# Mutating a minibinder against a CdiI immunity protein

The target was a CdiI immunity protein domain-containing protein from Sphingomonadales.

Target sequence: MGMSRKLRKEAEDRWPNLKNFLECYLHQDWPVDDGTLENAVDRAVVETPLSALKSVASEWWQWNSSAGSAPDPRRQINDGLGVNVHFQTPFDARQFMNLVYDKLIVAIRKDEKGWKP

Starting binder: MTLEEVKKEVEEAIEELKKEKVENKPTEGKIKREILRILYKIAPFLNPDDPLFVEVVKPIIEYIAEKYGLDEETRYDLFYFAERTLKKLLRNR

The two are predicted to dock like this:
């Protein structure tokens, strides 16, 4: 089994809601559909029901404390989570994942103030 | 909710998706997004202990496969994706 397939299977097993959230909205055509990363993530948030957003946020923490803690998480994000974004540096990839979390938490807390994963 | 009521909700969700403009040949991720959006609409109406999720997923995959002319291997892959995703959604409620 190649490394990319191994990373994909791990993400499907451990962080399925996070993977679906990102892969389905940061697909190959997101630049045409949404223009910017922020818009693509905003659409993912808008189209994801509250209970699923909570699962995504909880899995975000699980991912961040494990696979996401690697010195260079780009492969984990691109191949594992199915994110079709070119990250120039590992820092850019971390900033993207932080953007995702920030938008998740804002959206969840609109309906459930003080909610924590 | 009965199976007939769930089928009605699935049909309504599919009808809403039919109104969206399709400008580009879709990638796998975009196809999965369409499936996921339907699953999000129907999941609240399903009993997690109901063993008949296959009957809910089948018309979704048939719609998607016909819409995009998908071959049989791709249909099986998307069916697996939808079934597994729905099961995970119901367990996380």
């Amino acid at each position: 089994m190649g490394m990319s397939r191994k990373l994909r299977k791990e993400a499907e097993d451990r962080w399925p809601n996070l993977k679906n959230f990102l892969e389905c909205y940061l697909h190959q055509d997101w630049p045409v559909d949404d223009g910017t990363l922020e818009n693509a993530v905003d659409r993912a948030v808008v189209e994801t029901p509250l209970s699923a957003l909570k699962s995504v946020a909880s899995e975000w923490w699980q991912w961040n404390s494990s696979a996401g803690s690697a010195p260079d998480p780009r492969r984990q994000i691109n191949d594992g989570l199915g994110v079709n974004v070119h990250f120039q540096t590992p820092f850019d990839a971390r900033q993207f994942m932080n953007l995702v979390y920030d938008k998740l938490i804002v959206a969840i807390r609109k309906d459930e103030k003080g909610w924590k994963p | 909710m009965t199976l007939e009521e769930v089928k009605k909700e699935v049909e309504e969700a599919i009808e809403e998706l039919k109104k969206e403009k399709v400008e580009n040949k879709p990638t796998e991720g975009k196809i999965k997004r369409e499936i996921l959006r339907i699953l999000y609409k129907i999941a609240p109406f399903l009993n997690p202990d109901d063993p008949l999720f296959v009957e809910v997923v089948k018309p979704i995959i048939e719609y998607i496969a016909e819409k995009y002319g998908l071959d049989e291997e791709t249909r099986y892959d998307l069916f697996y994706f939808a079934e597994r995703t729905l099961k995970k959604l119901l367990r996380n409620r």

Every structure here, and every gain, loss or tie in binding, was computed rather than measured.

## The contact faces of helices 2 and 4

The first trial mutated threonine 85 to histidine, in binder helix 4, where the threonine hydrogen-bonded to target Asn20. What this did, basically, was cut predicted binding sharply. No reliable bound structure emerged, perhaps because a bulky ring could not fit where the small hydroxyl had. The starting design remained the baseline.

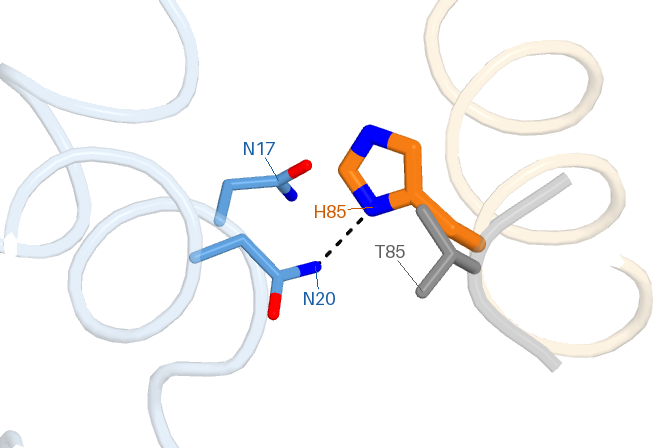
Threonine 85 to histidine, with the old side chain gray, the new one orange, and target Asn17 and Asn20 blue. Dashes in these pictures mark polar contacts in a single prediction; the text goes by what most predictions agree on, which may be fewer bonds.

Trial 2 combined tyrosine 40 to valine with arginine 84 to histidine. The tyrosine, in helix 2, lay against target Thr48, Pro49 and Ala52. The arginine, in helix 4, hydrogen-bonded to the backbone of target Glu12 and made a salt bridge with Asp13. This binder was predicted to bind far more weakly than the baseline. Its placement was uncertain, and either shortened side chain could have been responsible.

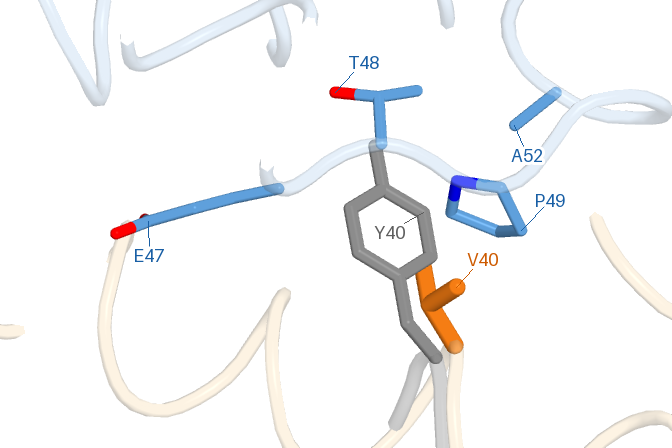
Tyrosine 40 to valine, overlaid on the earlier pose, with target Glu47, Thr48, Pro49 and Ala52.

Next came lysine 30 to methionine, in helix 2. The lysine rested on target His27 and paired with target Asp33. The computed verdict was unfavorable. No clear binding geometry came out, but methionine is similarly long and uncharged, which suggested that the salt bridge mattered.

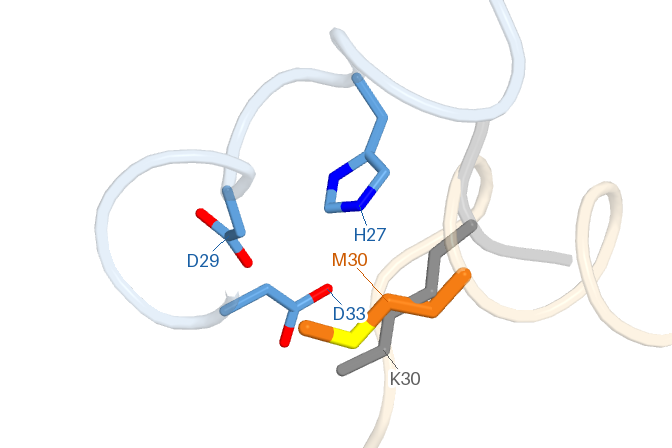
Lysine 30 to methionine, near target His27, Asp29 and Asp33.

Trial 4 stayed on helix 2, with arginine 33 to isoleucine and arginine 37 to alanine. Binder Arg33 lay across target Cys24 and Tyr25 and bridged to target Asp33, while binder Arg37 paired with target Glu47. With both mutations on the binder, predicted binding was far down. The complex could not be modelled convincingly. Losing positive charge opposite acidic residues probably hurt, though neither mutation could be singled out.

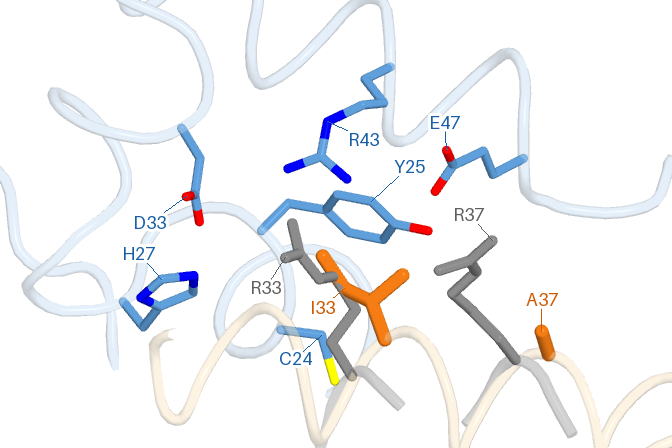
Arginine 33 to isoleucine and arginine 37 to alanine, with target residues including Cys24, Tyr25, Asp33 and Glu47.

Then came tyrosine 40 to asparagine, replacing the ring that covered the patch around target Pro49. What it did was greatly reduce expected binding. There was no dependable pose to inspect, but a short amide presumably could not cover that surface.

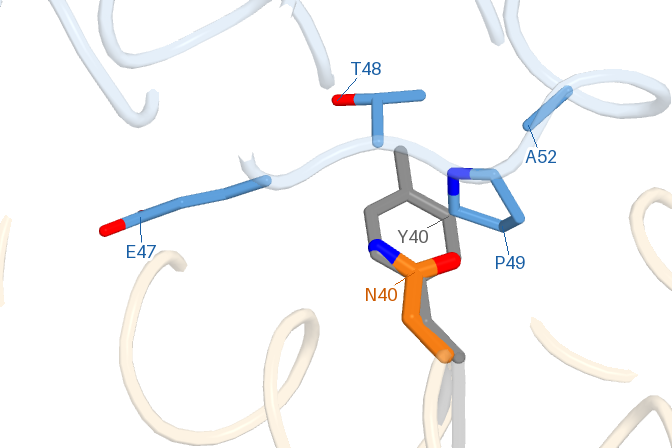
Tyrosine 40 to asparagine, beside target Glu47, Thr48, Pro49 and Ala52.

## The outer loop and the surface near target Asn20 and Cys24

Trial 6 mutated asparagine 24 to valine and proline 26 to phenylalanine, both binder loop residues without lasting target contact. This binder was predicted to bind about as strongly as the baseline, and was not kept. The new side chains found no stable partner either, which likely explained the tie.

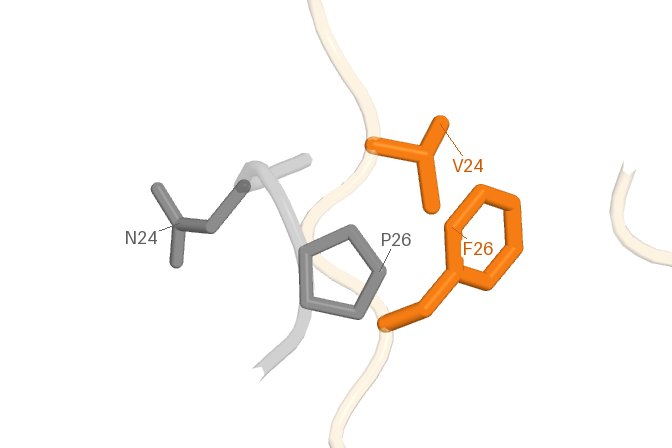
Asparagine 24 to valine and proline 26 to phenylalanine, with the old binder overlaid on the new pose and no target residue near enough to draw.

Leucine 36 to asparagine changed a helix 2 residue nestled against target Cys24. Here the predicted verdict was strongly unfavorable. The binder's position became unclear, plausibly because a polar amide is costly to bury in a hydrophobic contact.

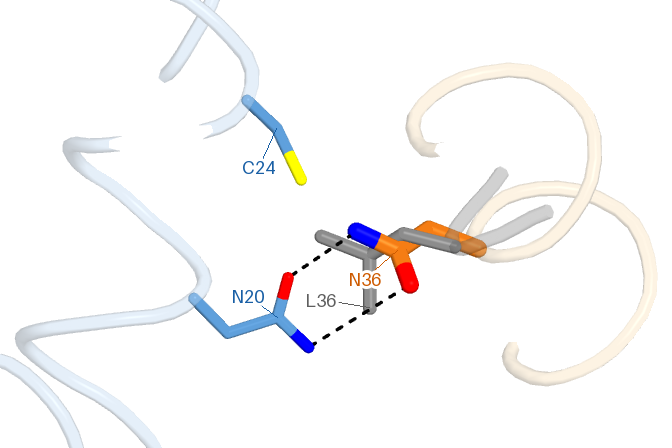
Leucine 36 to asparagine, with target Asn20 and Cys24.

Trial 8 moved to helix 4, with phenylalanine 81 to tryptophan and lysine 88 to isoleucine. The old residues touched target Asn20 and Pro16, respectively. With these on the binder, predicted binding went up, and both entered the baseline. The tryptophan kept the contact with Asn20 and added a hydrogen bond, something an indole can donate and a phenyl ring cannot. The isoleucine sat on the nonpolar Pro16, and binder Asn92 picked up a hydrogen bond to target Asn17. Any of these might have contributed.

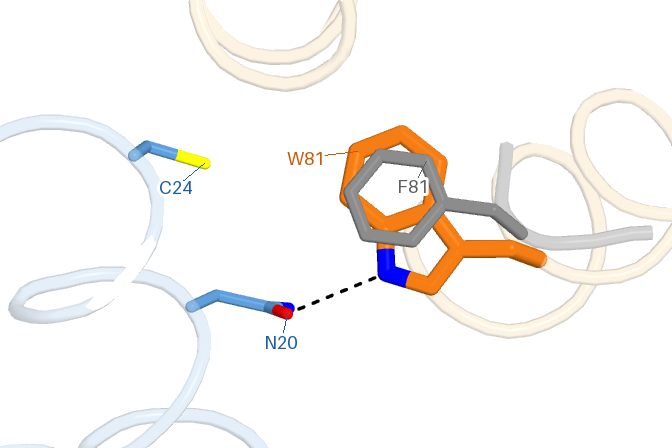
Phenylalanine 81 to tryptophan, with target Asn20 and Cys24.

## Helix 2 and the loop leading into it

Trial 9 mutated lysine 30 to histidine, at the contact with target His27 and Asp33. What that did was reduce modelled binding. The histidine still touched His27, but the salt bridge was gone, probably because histidine is shorter and mostly uncharged.

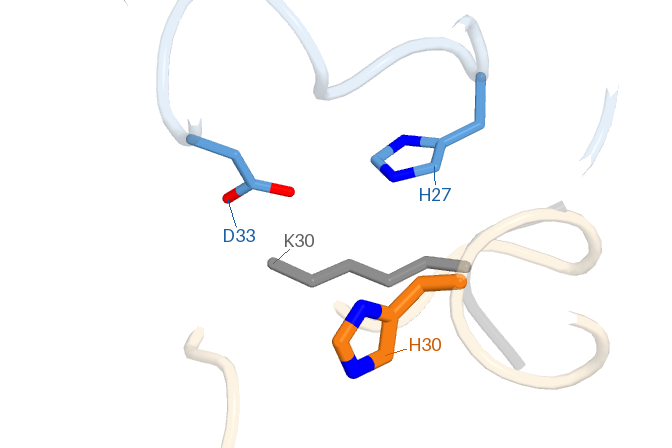
Lysine 30 to histidine, with target His27 and Asp33.

Next was arginine 33 to lysine. Besides contacting target Cys24, Tyr25 and Asp33, the arginine sat near the target's positive Arg43. This binder was expected to bind about as well as the baseline, so arginine stayed. The lysine kept the packing and the positive neighbor but lost the salt bridge, and binder Tyr40 lost touch with target Ala52. Meanwhile, binder Glu28 no longer sat close to target Glu23, so reduced repulsion may have offset the losses.

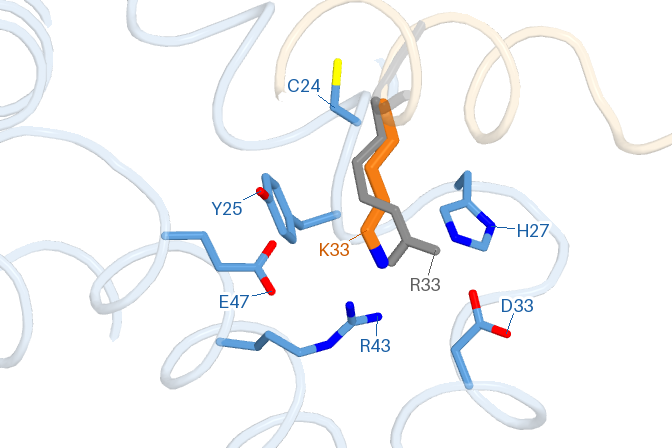
Arginine 33 to lysine, with target residues including Cys24, Tyr25, Asp33 and Arg43.

Tyrosine 40 to histidine revisited the ring lying over target Thr48, Pro49 and Ala52. The computed verdict was neutral, and the baseline held. Histidine reached only Pro49, and binder Leu36 lost a contact with target Asn20. A flat ring against the proline was perhaps enough in this setting.

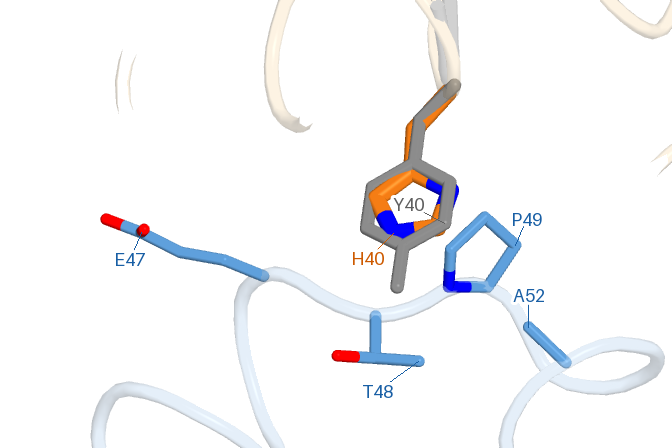
Tyrosine 40 to histidine, with target Glu47, Thr48, Pro49 and Ala52.

Trial 12 was arginine 37 to lysine, where the arginine leaned on target Glu47 and formed a salt bridge with it. With lysine on the binder, predicted binding rose, and the mutation was carried forward. Lysine made the same kinds of contact, as another long, positive side chain might, so the contacts did not explain the gain.

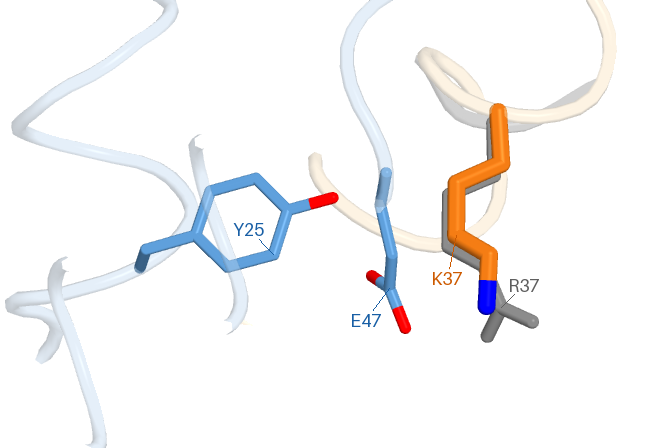
Arginine 37 to lysine, with target Tyr25 and Glu47.

On this baseline, lysine 30 to histidine came up again, replacing the partner of target His27 and Asp33. Its effect, basically, was to lower predicted binding. The histidine only grazed Asp33, while binder Arg33 gained a hydrogen bond to the backbone of target Cys24. That apparently did not make up for the missing charge pair.

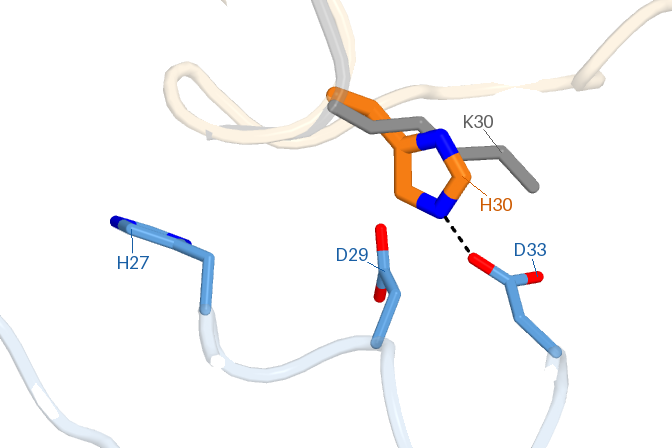
Lysine 30 to histidine, with target His27, Asp29 and Asp33.

Tyrosine 40 to histidine was also repeated, with the tyrosine still spanning target Thr48, Pro49 and Ala52. This binder was modelled as binding more weakly than the baseline. Again only the Pro49 contact survived. Reduced coverage was a plausible cost, though it did not explain why the same mutation had been neutral earlier.

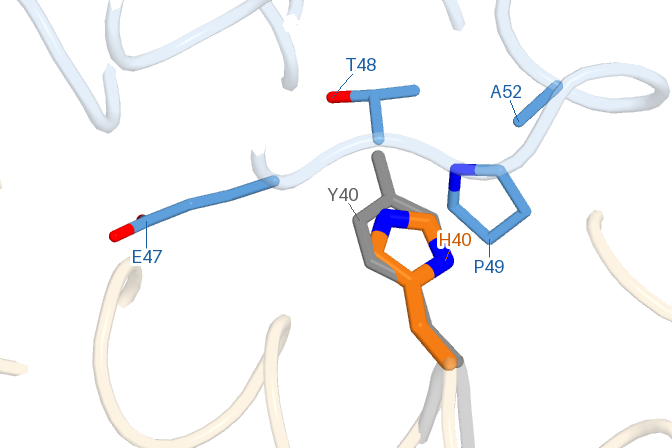
Tyrosine 40 to histidine, beside target Glu47, Thr48, Pro49 and Ala52.

Trial 15 joined arginine 33 to isoleucine with tyrosine 40 to valine. The arginine had engaged target Cys24, Tyr25 and Asp33, and the tyrosine the Pro49 patch. For this pair, the predicted verdict was heavily unfavorable. No trustworthy arrangement was found. Short, branched side chains probably lacked the reach, but neither mutation was ever tried alone.

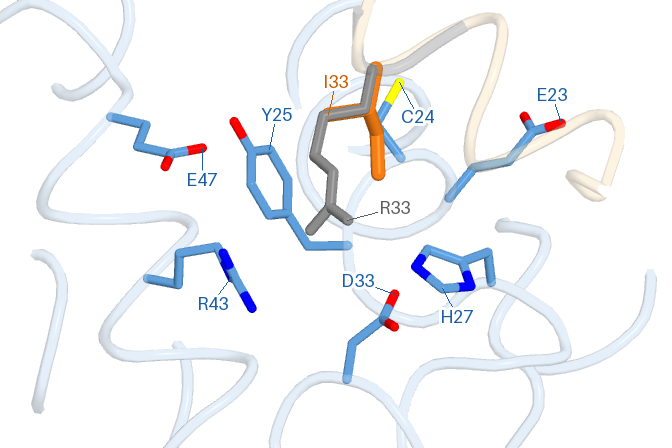
Arginine 33 to isoleucine, overlaid on the earlier pose, with target residues including Cys24, Tyr25 and Asp33.

Trial 16 mutated threonine 27 to serine, in the loop just before helix 2, where the threonine touched target Gln28. With serine on the binder, expected binding was up, and this became the baseline. Serine kept the Gln28 contact and hydrogen-bonded to target Asp29 through both its backbone and its side chain. Dropping the methyl group may have let the loop settle closer.

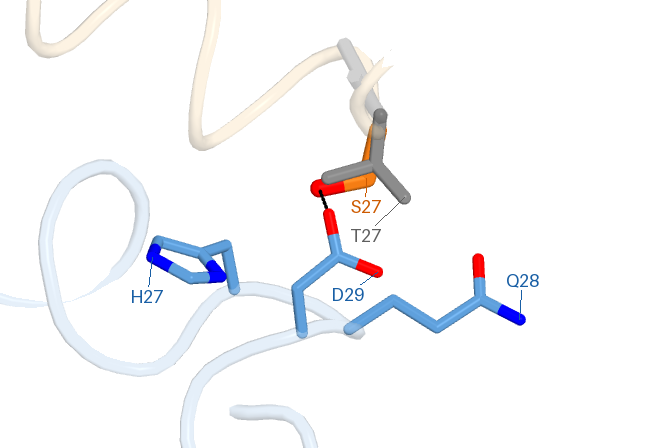
Threonine 27 to serine, with target His27, Gln28 and Asp29.

## The whole interface

The best design carried threonine 27 to serine, arginine 37 to lysine, phenylalanine 81 to tryptophan and lysine 88 to isoleucine. It was predicted to bind far better than the start, with a confidently modelled interface.

Final binder: MTLEEVKKEVEEAIEELKKEKVENKPSEGKIKREILKILYKIAPFLNPDDPLFVEVVKPIIEYIAEKYGLDEETRYDLFYWAERTLKILLRNR

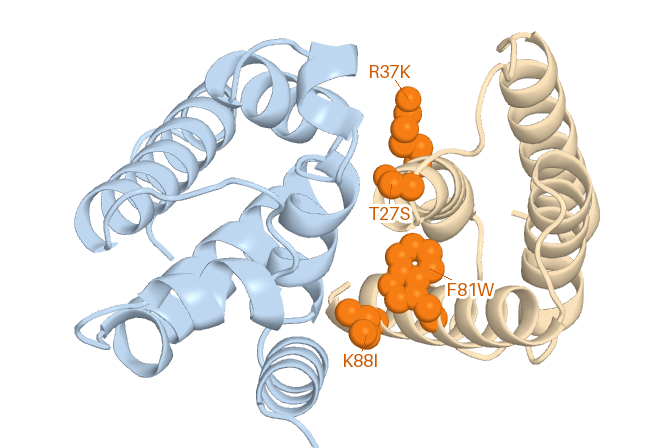
The final complex, with the target pale blue, the binder pale orange, and side chains that differ from the start as orange spheres.

So what did this target want? Along binder helix 2, the predictions favored long, positive side chains facing acidic ones: Lys30 and Arg33 toward target Asp33, and Lys37 toward target Glu47. Lysine was tolerated at position 33. Binder Lys32 paired with target Glu23, but was never varied. The same helix did best with hydrophobic Leu36 against target Cys24 and a broad aromatic ring, Tyr40, over target Pro49.

On helix 4, the favored arrangement had Trp81 and the small Thr85 hydrogen-bonding to target Asn20, Arg84 reaching target Glu12 and Asp13, and Ile88 against target Pro16, although Trp81 and Ile88 were only introduced together. In the binder loop, a small hydrogen-bonding serine at 27 suited target Asp29.

The predictions argued against removing the charge at binder position 30, putting asparagine at 36 or 40, or placing histidine at 85. Histidine at 40 was at best neutral, and the paired mutations that shortened 33 with 37, 33 with 40, or 40 with 84 all sharply lowered predicted binding.